Designing a nanobody against a Phenylobacterium RNase H domain protein

A tryptophan on a helix, beside a run of acidic residues, marks this site on the RNase H type-1 domain-containing protein from Phenylobacterium. All structures and binding effects described here are computed, and none is measured.

Target sequence: MSKTTRIWTQSSYHPAFKCGGWAYVRDDASGVSGQAGGDRYTTPVRMALTGLITALKEAPKGAVAIHTDNAEVVRVGAMLAKGLQPQGDEAPEDDLDLWAQLAAALPGRPATFARSGPDPKTPNAFAGAWADLARDKANAKGVFSSAIPKPNLAKVAGL

Starting nanobody: QVQLQESGGGLVQAGGSLRLSCAASGRTFDLRRTGWFRQAPGKEREFVAAISVKTGRTNYADSVKGRFTISRDNAKNTVYLQMNSLKPEDTAVYYCAAASRGEPFWSYDYWGQGTQVTVSS

Co-folded model of the target and the binder:
């Protein structure tokens, strides 16, 4: 029986500078891993989608439980995971390239979505802190992503 | 019901600039967004940029952010792609595309015939 992959992703955005960051912690059969990244000239939804898509691309096949800080990602992602589409005024009008990438990453896996913030009892606090750091780094250096070092991941609470 | 006509492609040296235009005609009142895609030989067509008709918000592929700018002239039903700091990897056929309320919600319903952009090193 395959272990359910668990993903906690958080994003961060500075509206004055229009820069953002994202980070995830993923717990799967290979253990705990994570990445952080950021961008300039971006939006909150783009950061949330980028983090989740990145976490899913390297996840093992099989069921996944997704915790994200973005309500639209929960709402639309849950529909896409069931093969459904939001209709009319409920459909996103922006960031459609990333919505298409999320939709392509979901087929063939049972997926659940829950909205969650940086609760210190879960890995979200760790992911949120790394998303803030990534936002600030991207403001200085532009778009990037990188693995979170294993010594830092050893300190993740709530697994 | 909507026709899209690209113009402005051509040959340019690396580091140079080009401006693409896409004129829309026909039943344009239903359009929700217009954008640009590109396809290099042997590769899948990829998204470049889009602009929302309703809100004017812009969206860019990561590979072109900071170098390309999409804009819209509502009076002329024309969308522009200003391409600066061009690189050889930007070489492709560029397609204008427009969306009404299609399914899936990220789809584009109308496409131009494409205009070639070639960036020499």
């Amino acid at each position: 029986m395959s272990k359910t992959t668990r993903i906690w992703t958080q994003s961060s955005y500075h509206p004055a500078f229009k820069c953002g960051g994202w980070a995830y912690v993923r717990d799967d059969a290979s253990g705990v891993s994570g990445q952080a990244g950021g961008d300039r000239y971006t939006t909150p939804v783009r950061m949330a989608l980028t983090g989740l898509i990145t976490a899913l691309k390297e996840a093992p096949k099989g069921a996944v439980a997704i915790h994200t800080d973005n309500a639209e990602v929960v709402r639309v992602g849950a529909m896409l995971a069931k093969g459904l589409q939001p209709q009319g005024d409920e459909a996103p009008e922006d960031d459609l390239d990333l919505w298409a990438q999320l939709a392509a990453a979901l087929p063939g896996r049972p997926a659940t979505f829950a909205r969650s913030g940086p609760d210190p009892k879960t890995p979200n606090a760790f992911a949120g802190a790394w998303a803030d750091l990534a936002r600030d780094k991207a403001n200085a250096k532009g778009v990037f992503s990188s693995a979170i070092p294993k010594p830092n991941l050893a300190k993740v609470a709530g697994l | 019901q909507v026709q899209l006509q690209e113009s402005g492609g051509g040959l340019v040296q690396a580091g140079g600039s080009l401006r693409l235009s896409c004129a829309a005609s026909g039943r344009t009142f239903d359009l929700r967004r217009t954008g640009w895609f590109r396809q290099a030989p042997g590769k899948e067509r990829e998204f470049v940029a889009a602009i929302s008709v309703k809100t004017g918000r812009t969206n860019y592929a990561d590979s072109v952010k900071g170098r390309f700018t999409i804009s819209r002239d509502n009076a002329k039903n024309t969308v522009y792609l200003q391409m600066n700091s061009l690189k050889p990897e930007d070489t492709a056929v560029y397609y204008c595309a427009a969306a009404s309320r299609g399914e899936p919600f990220w789809s584009y319903d109308y496409w131009g015939q494409g205009t070639q952009v070639t960036v020499s090193s």

Numbering is sequential along each chain and follows no antibody scheme. Initially, the binder's CDR3 residues Phe105 and Trp106 lie against target Leu96 and Trp99, while CDR2 faces the acidic loop from Glu93 to Asp95. Each variant makes its swaps in the binder, starting from the best design so far.

1. What does P104T+F105L do in CDR3? It is predicted to weaken binding greatly and is dropped. Pro104 only grazes target Gln85, but Phe105 nestles among target Val76, Pro86, Ala91, Pro92, Leu96 and Trp99. The variant cannot be placed reliably. Leucine may underfill that hydrophobic hollow, though neither swap is tested alone.

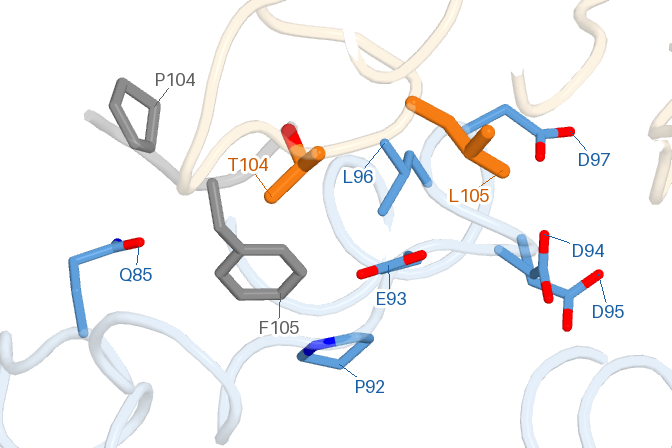
P104T+F105L laid onto the earlier pose near target Gln85, Pro92 and Leu96, with old side chains gray, new ones orange and target residues blue. Throughout, dashed lines are the polar contacts of just the one model drawn; the text goes by what most predictions agree on, which may be fewer bonds.

2. How does R33S+N59K fare? This variant is expected to be a weaker binder and is set aside. Arg33 in CDR1 rests on target Leu96, and Asn59 in CDR2 hydrogen-bonds to target Asp95. The new pose is uncertain, but lysine may fit poorly despite the acids nearby.

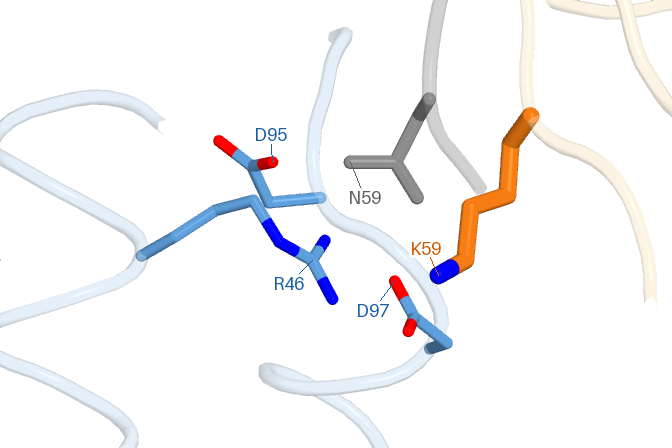
N59K near target Arg46, Asp95 and Asp97.

3. What follows from K54R+E103L? The pair is predicted to be harmless but offers no gain, so it is not kept. In CDR2, Arg54 turns a glancing contact with target Glu93 into a salt bridge. In CDR3, Leu103 leans on target Gln85, whereas Glu103 skims Gln87. Added contacts need not improve a design.

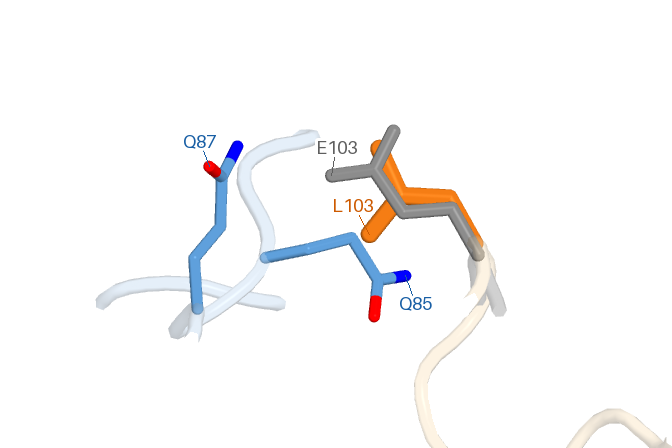
E103L beside target Gln85 and Gln87.

4. What is the effect of S52L+W106L? The variant is predicted to bind more tightly and becomes the best design so far. In CDR2, Leu52 presses against target Glu93, which serine hardly reaches. In CDR3, Leu106 gives up tryptophan's contacts with target Leu80, Leu96 and Ala103, keeps Gln85, Trp99 and Ala100, and hydrogen-bonds to Gln85 through its backbone. Binder Asn59 gains a hydrogen bond to the backbone of target Leu96 as binder Arg33 loosens its contact there. The loops may seat better, through either swap or both.

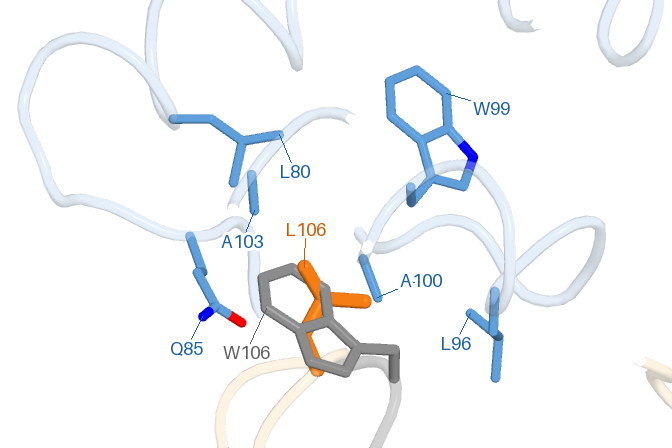
W106L among target Leu80, Gln85, Trp99 and Ala100.

5. How does R33K+L52N compare? It is far inferior by the score and is discarded, with no dependable pose. Arg33 in CDR1 now only brushes target Leu96, while Leu52 in CDR2 lies against target Glu93. Polar asparagine may fail to replace that packing, although lysine could also contribute.

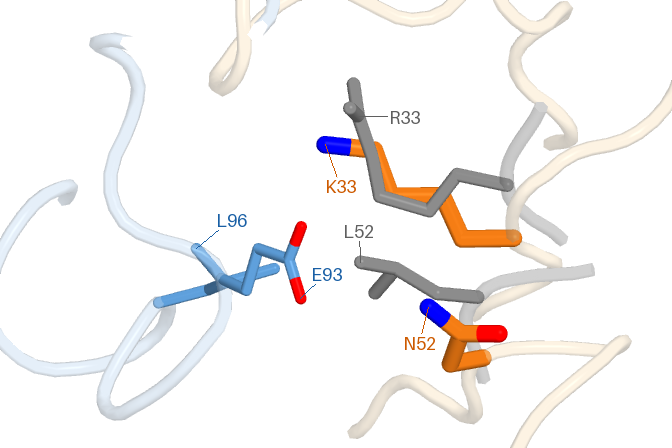
R33K+L52N near target Glu93 and Leu96.

6. What happens with R57E+F105P? The pair is predicted to be very harmful and is dropped. Arg57 in CDR2 forms salt bridges with target Glu93 and Asp94, which glutamate would probably repel. In CDR3, proline removes Phe105's ring and may disturb its backbone hydrogen bond to target Gln85. No trustworthy pose is available to check either idea.

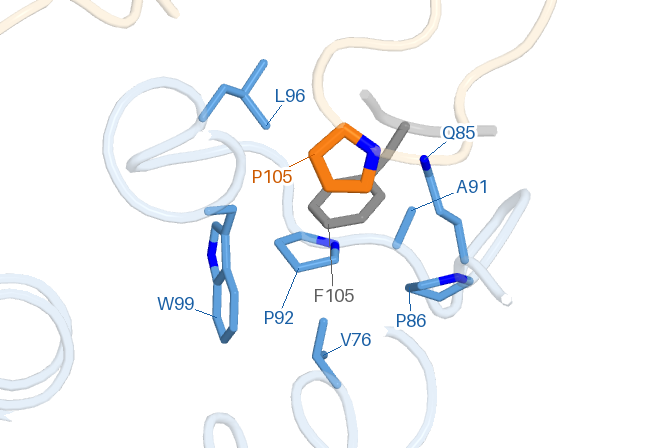
F105P laid onto the earlier pose near target Val76, Gln85, Pro92 and Trp99.

7. What does F105I+S107G bring to CDR3? The variant is predicted to bind much more weakly and is rejected. Ser107 scarcely meets target Gln85, whereas Phe105 fills the hollow beside target Trp99. The new contacts are uncertain. Branched isoleucine may substitute poorly for a flat ring, and glycine may loosen the loop.

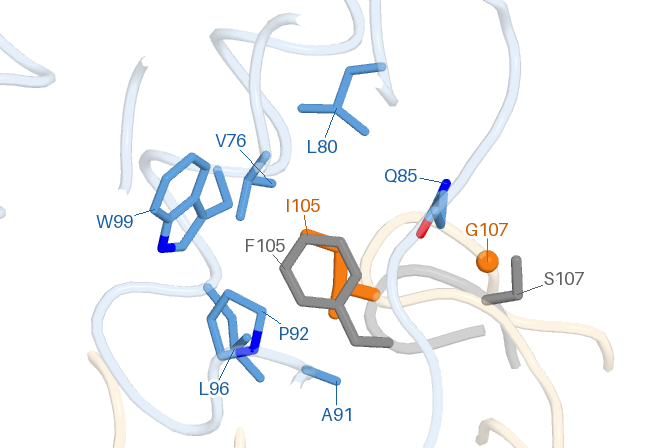
F105I+S107G near target Val76, Gln85, Leu96 and Trp99.

8. How does N59I+P104Y turn out? It is expected to be a far weaker binder, lacks a reliable pose and is not kept. Asn59 in CDR2 hydrogen-bonds to the target backbone along Glu93, Asp95 and Leu96, which isoleucine's side chain cannot do. In CDR3, bulky tyrosine might also crowd target Gln85, where Pro104 now rests.

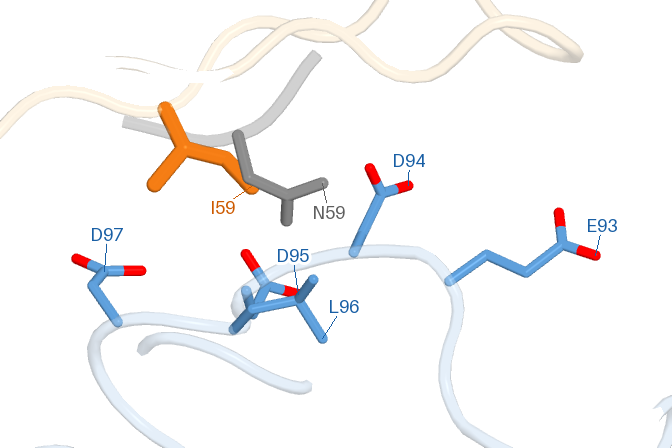
N59I beside target Glu93 through Asp97.

9. What comes of R57K+Y108F? The pair is predicted to weaken binding sharply and is dropped. Lysine keeps the charge that CDR2's Arg57 offers target Glu93 and Asp94, and Tyr108 in CDR3 has no lasting target contact. The variant cannot be placed with confidence, and the old contacts do not explain so large a loss.

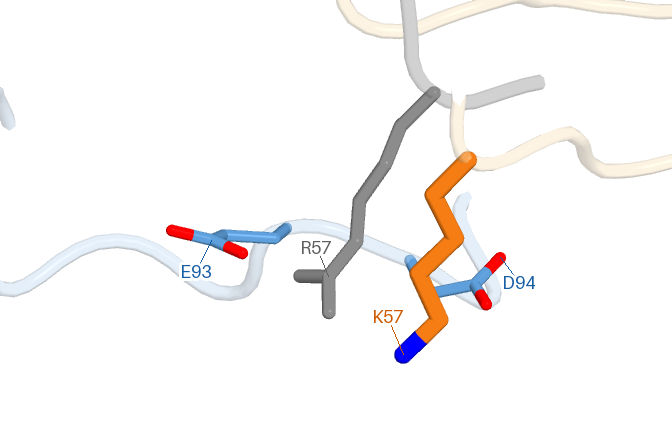
R57K beside target Glu93 and Asp94.

10. How does E103V+P104G affect CDR3? It is predicted to strengthen binding and is carried forward. Glu103 has no steady partner, and Val103 only grazes target Gln87. Gly104 trades proline's packing against target Gln85 for light touches from Gln85 to Gln87, while binder Ser107 gains a hydrogen bond to Gln85. A more flexible loop may allow that bond.

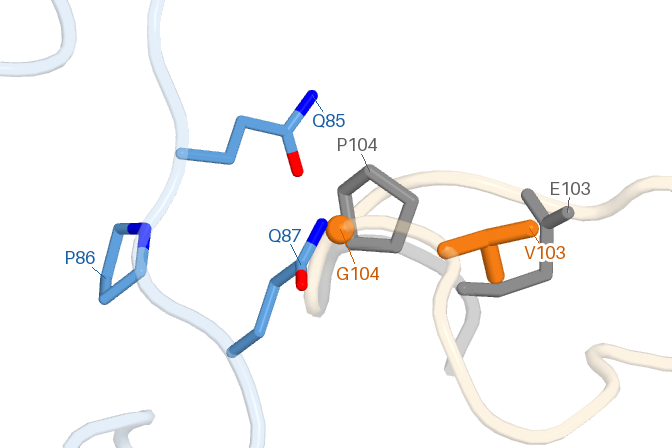
E103V+P104G near target Gln85, Pro86 and Gln87.

11. What does L52S+L106W do? Restoring these starting residues is predicted to be very harmful, so both leucines stay. Leu52 in CDR2 contacts target Glu93, and Leu106 in CDR3 contacts target Gln85, Trp99 and Ala100. No dependable pose remains without them, which suggests the pair still matters but does not separate their roles.

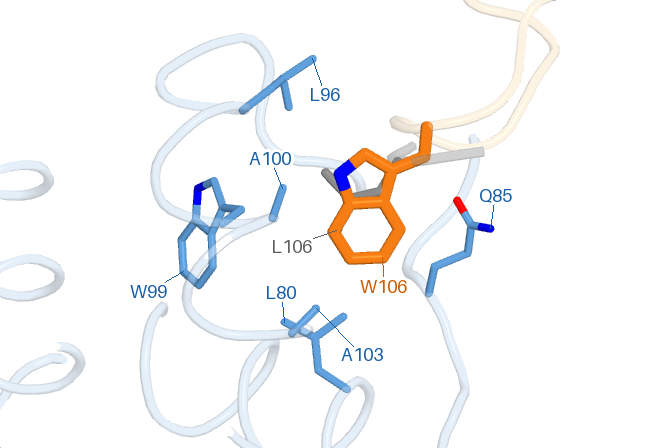
L106W among target Leu80, Gln85, Trp99 and Ala100.

12. How does R57K+D109N fare? It is superior by the score and becomes the best design so far. Lys57 in CDR2 still lies against target Glu93 and Asp94 but retains only the salt bridge to Asp94. Position 109 in CDR3 has no steady target contact before or after. Removing a negative charge may suit this acidic site, though the contacts do not explain the gain. R57K also appears in variant 9, so its accompanying swap or the surrounding sequence seems to matter.

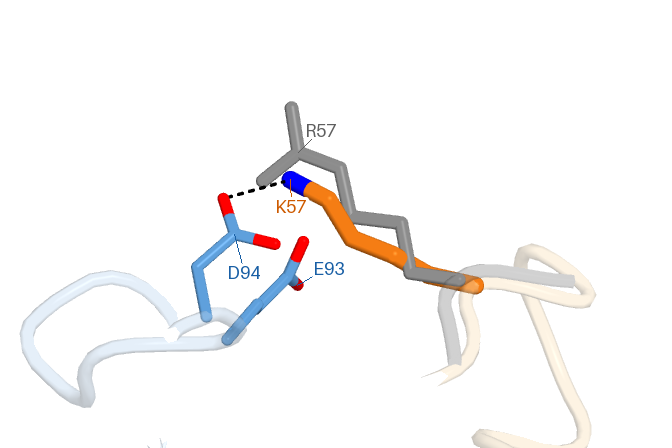
R57K with target Glu93 and Asp94.

13. What results from R33S+A50G? The variant is predicted to bind far more weakly and is set aside. Arg33 in CDR1 and Ala50 in CDR2 each skim target Leu96, and their replacements lose that touch, while binder Phe105 gains a backbone hydrogen bond with target Pro86. These small changes hardly explain the loss. The original residues may support the binder's own loops.

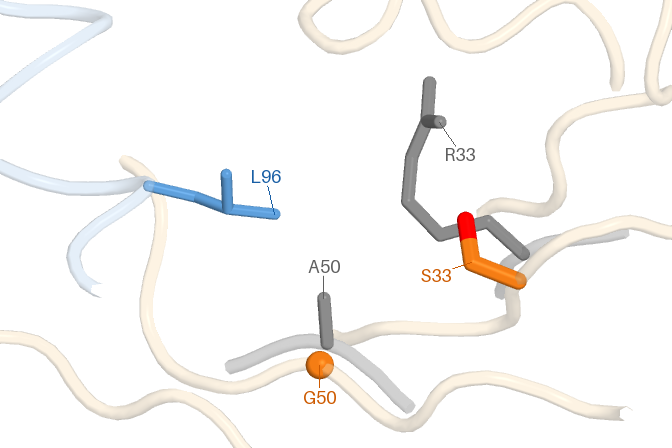
R33S+A50G near target Leu96.

14. How does K57R+L106W compare? It is far inferior by the score, has no reliable pose and is discarded. Lys57 in CDR2 pairs with target Asp94, and Leu106 in CDR3 sits against target Gln85, Trp99 and Ala100. Arginine serves in earlier designs, and variant 11 shares L106W, so tryptophan's bulk is the likelier cause, though unproven.

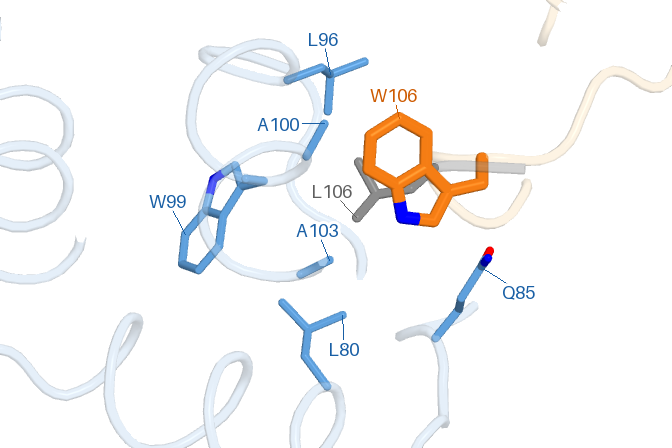
L106W near target Gln85, Leu96, Trp99 and Ala103.

15. What happens with L52S+F105Y? The variant is expected to be a much weaker binder and is dropped. Its placement is uncertain. Serine in CDR2 probably gives up leucine's packing against target Glu93, and tyrosine in CDR3 may push a hydroxyl into the hydrophobic hollow that Phe105 occupies. Either could be responsible.

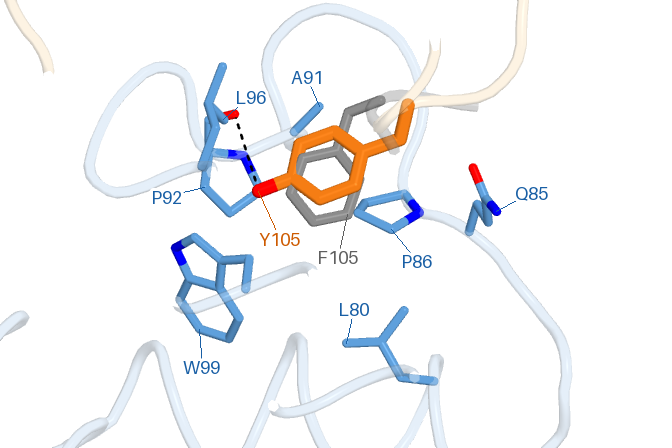
F105Y among target Leu80, Pro86, Pro92 and Trp99.

The best design overall is variant 12, which carries S52L+R57K+E103V+P104G+W106L+D109N. It is predicted to bind far more tightly than the starting nanobody, with moderate confidence in the modelled interface.

Final nanobody: QVQLQESGGGLVQAGGSLRLSCAASGRTFDLRRTGWFRQAPGKEREFVAAILVKTGKTNYADSVKGRFTISRDNAKNTVYLQMNSLKPEDTAVYYCAAASRGVGFLSYNYWGQGTQVTVSS

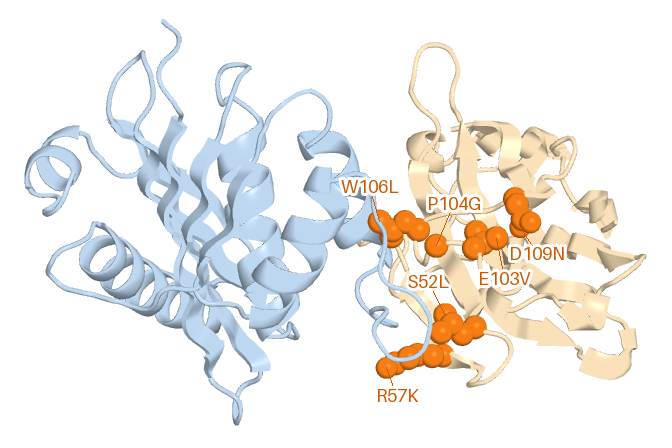
The whole final complex, with the target pale blue, the binder pale orange and side chains that differ from the start as orange spheres.

The predictions favor a binder that fills the hollow beside target Leu96 and Trp99 with Phe105, accompanied by the modestly sized Leu106. Both hydrogen-bond to target Gln85 through their backbones, and binder Ser107 adds another bond in a loop carrying Val103 and Gly104. Along the target's acidic loop, the predictions favor Leu52 for packing, a positive side chain at binder position 57, and Asn59 for hydrogen bonds to the target backbone. Neutral Asn109 accompanies these without steady target contact.

The swaps to avoid appear to be those that replace Phe105 or Asn59, put a small polar residue at 52, reverse the charge at 57, restore tryptophan at 106, or trim Arg33 and Ala50. Because every swap is tested in a pair, these preferences for individual positions remain inferences.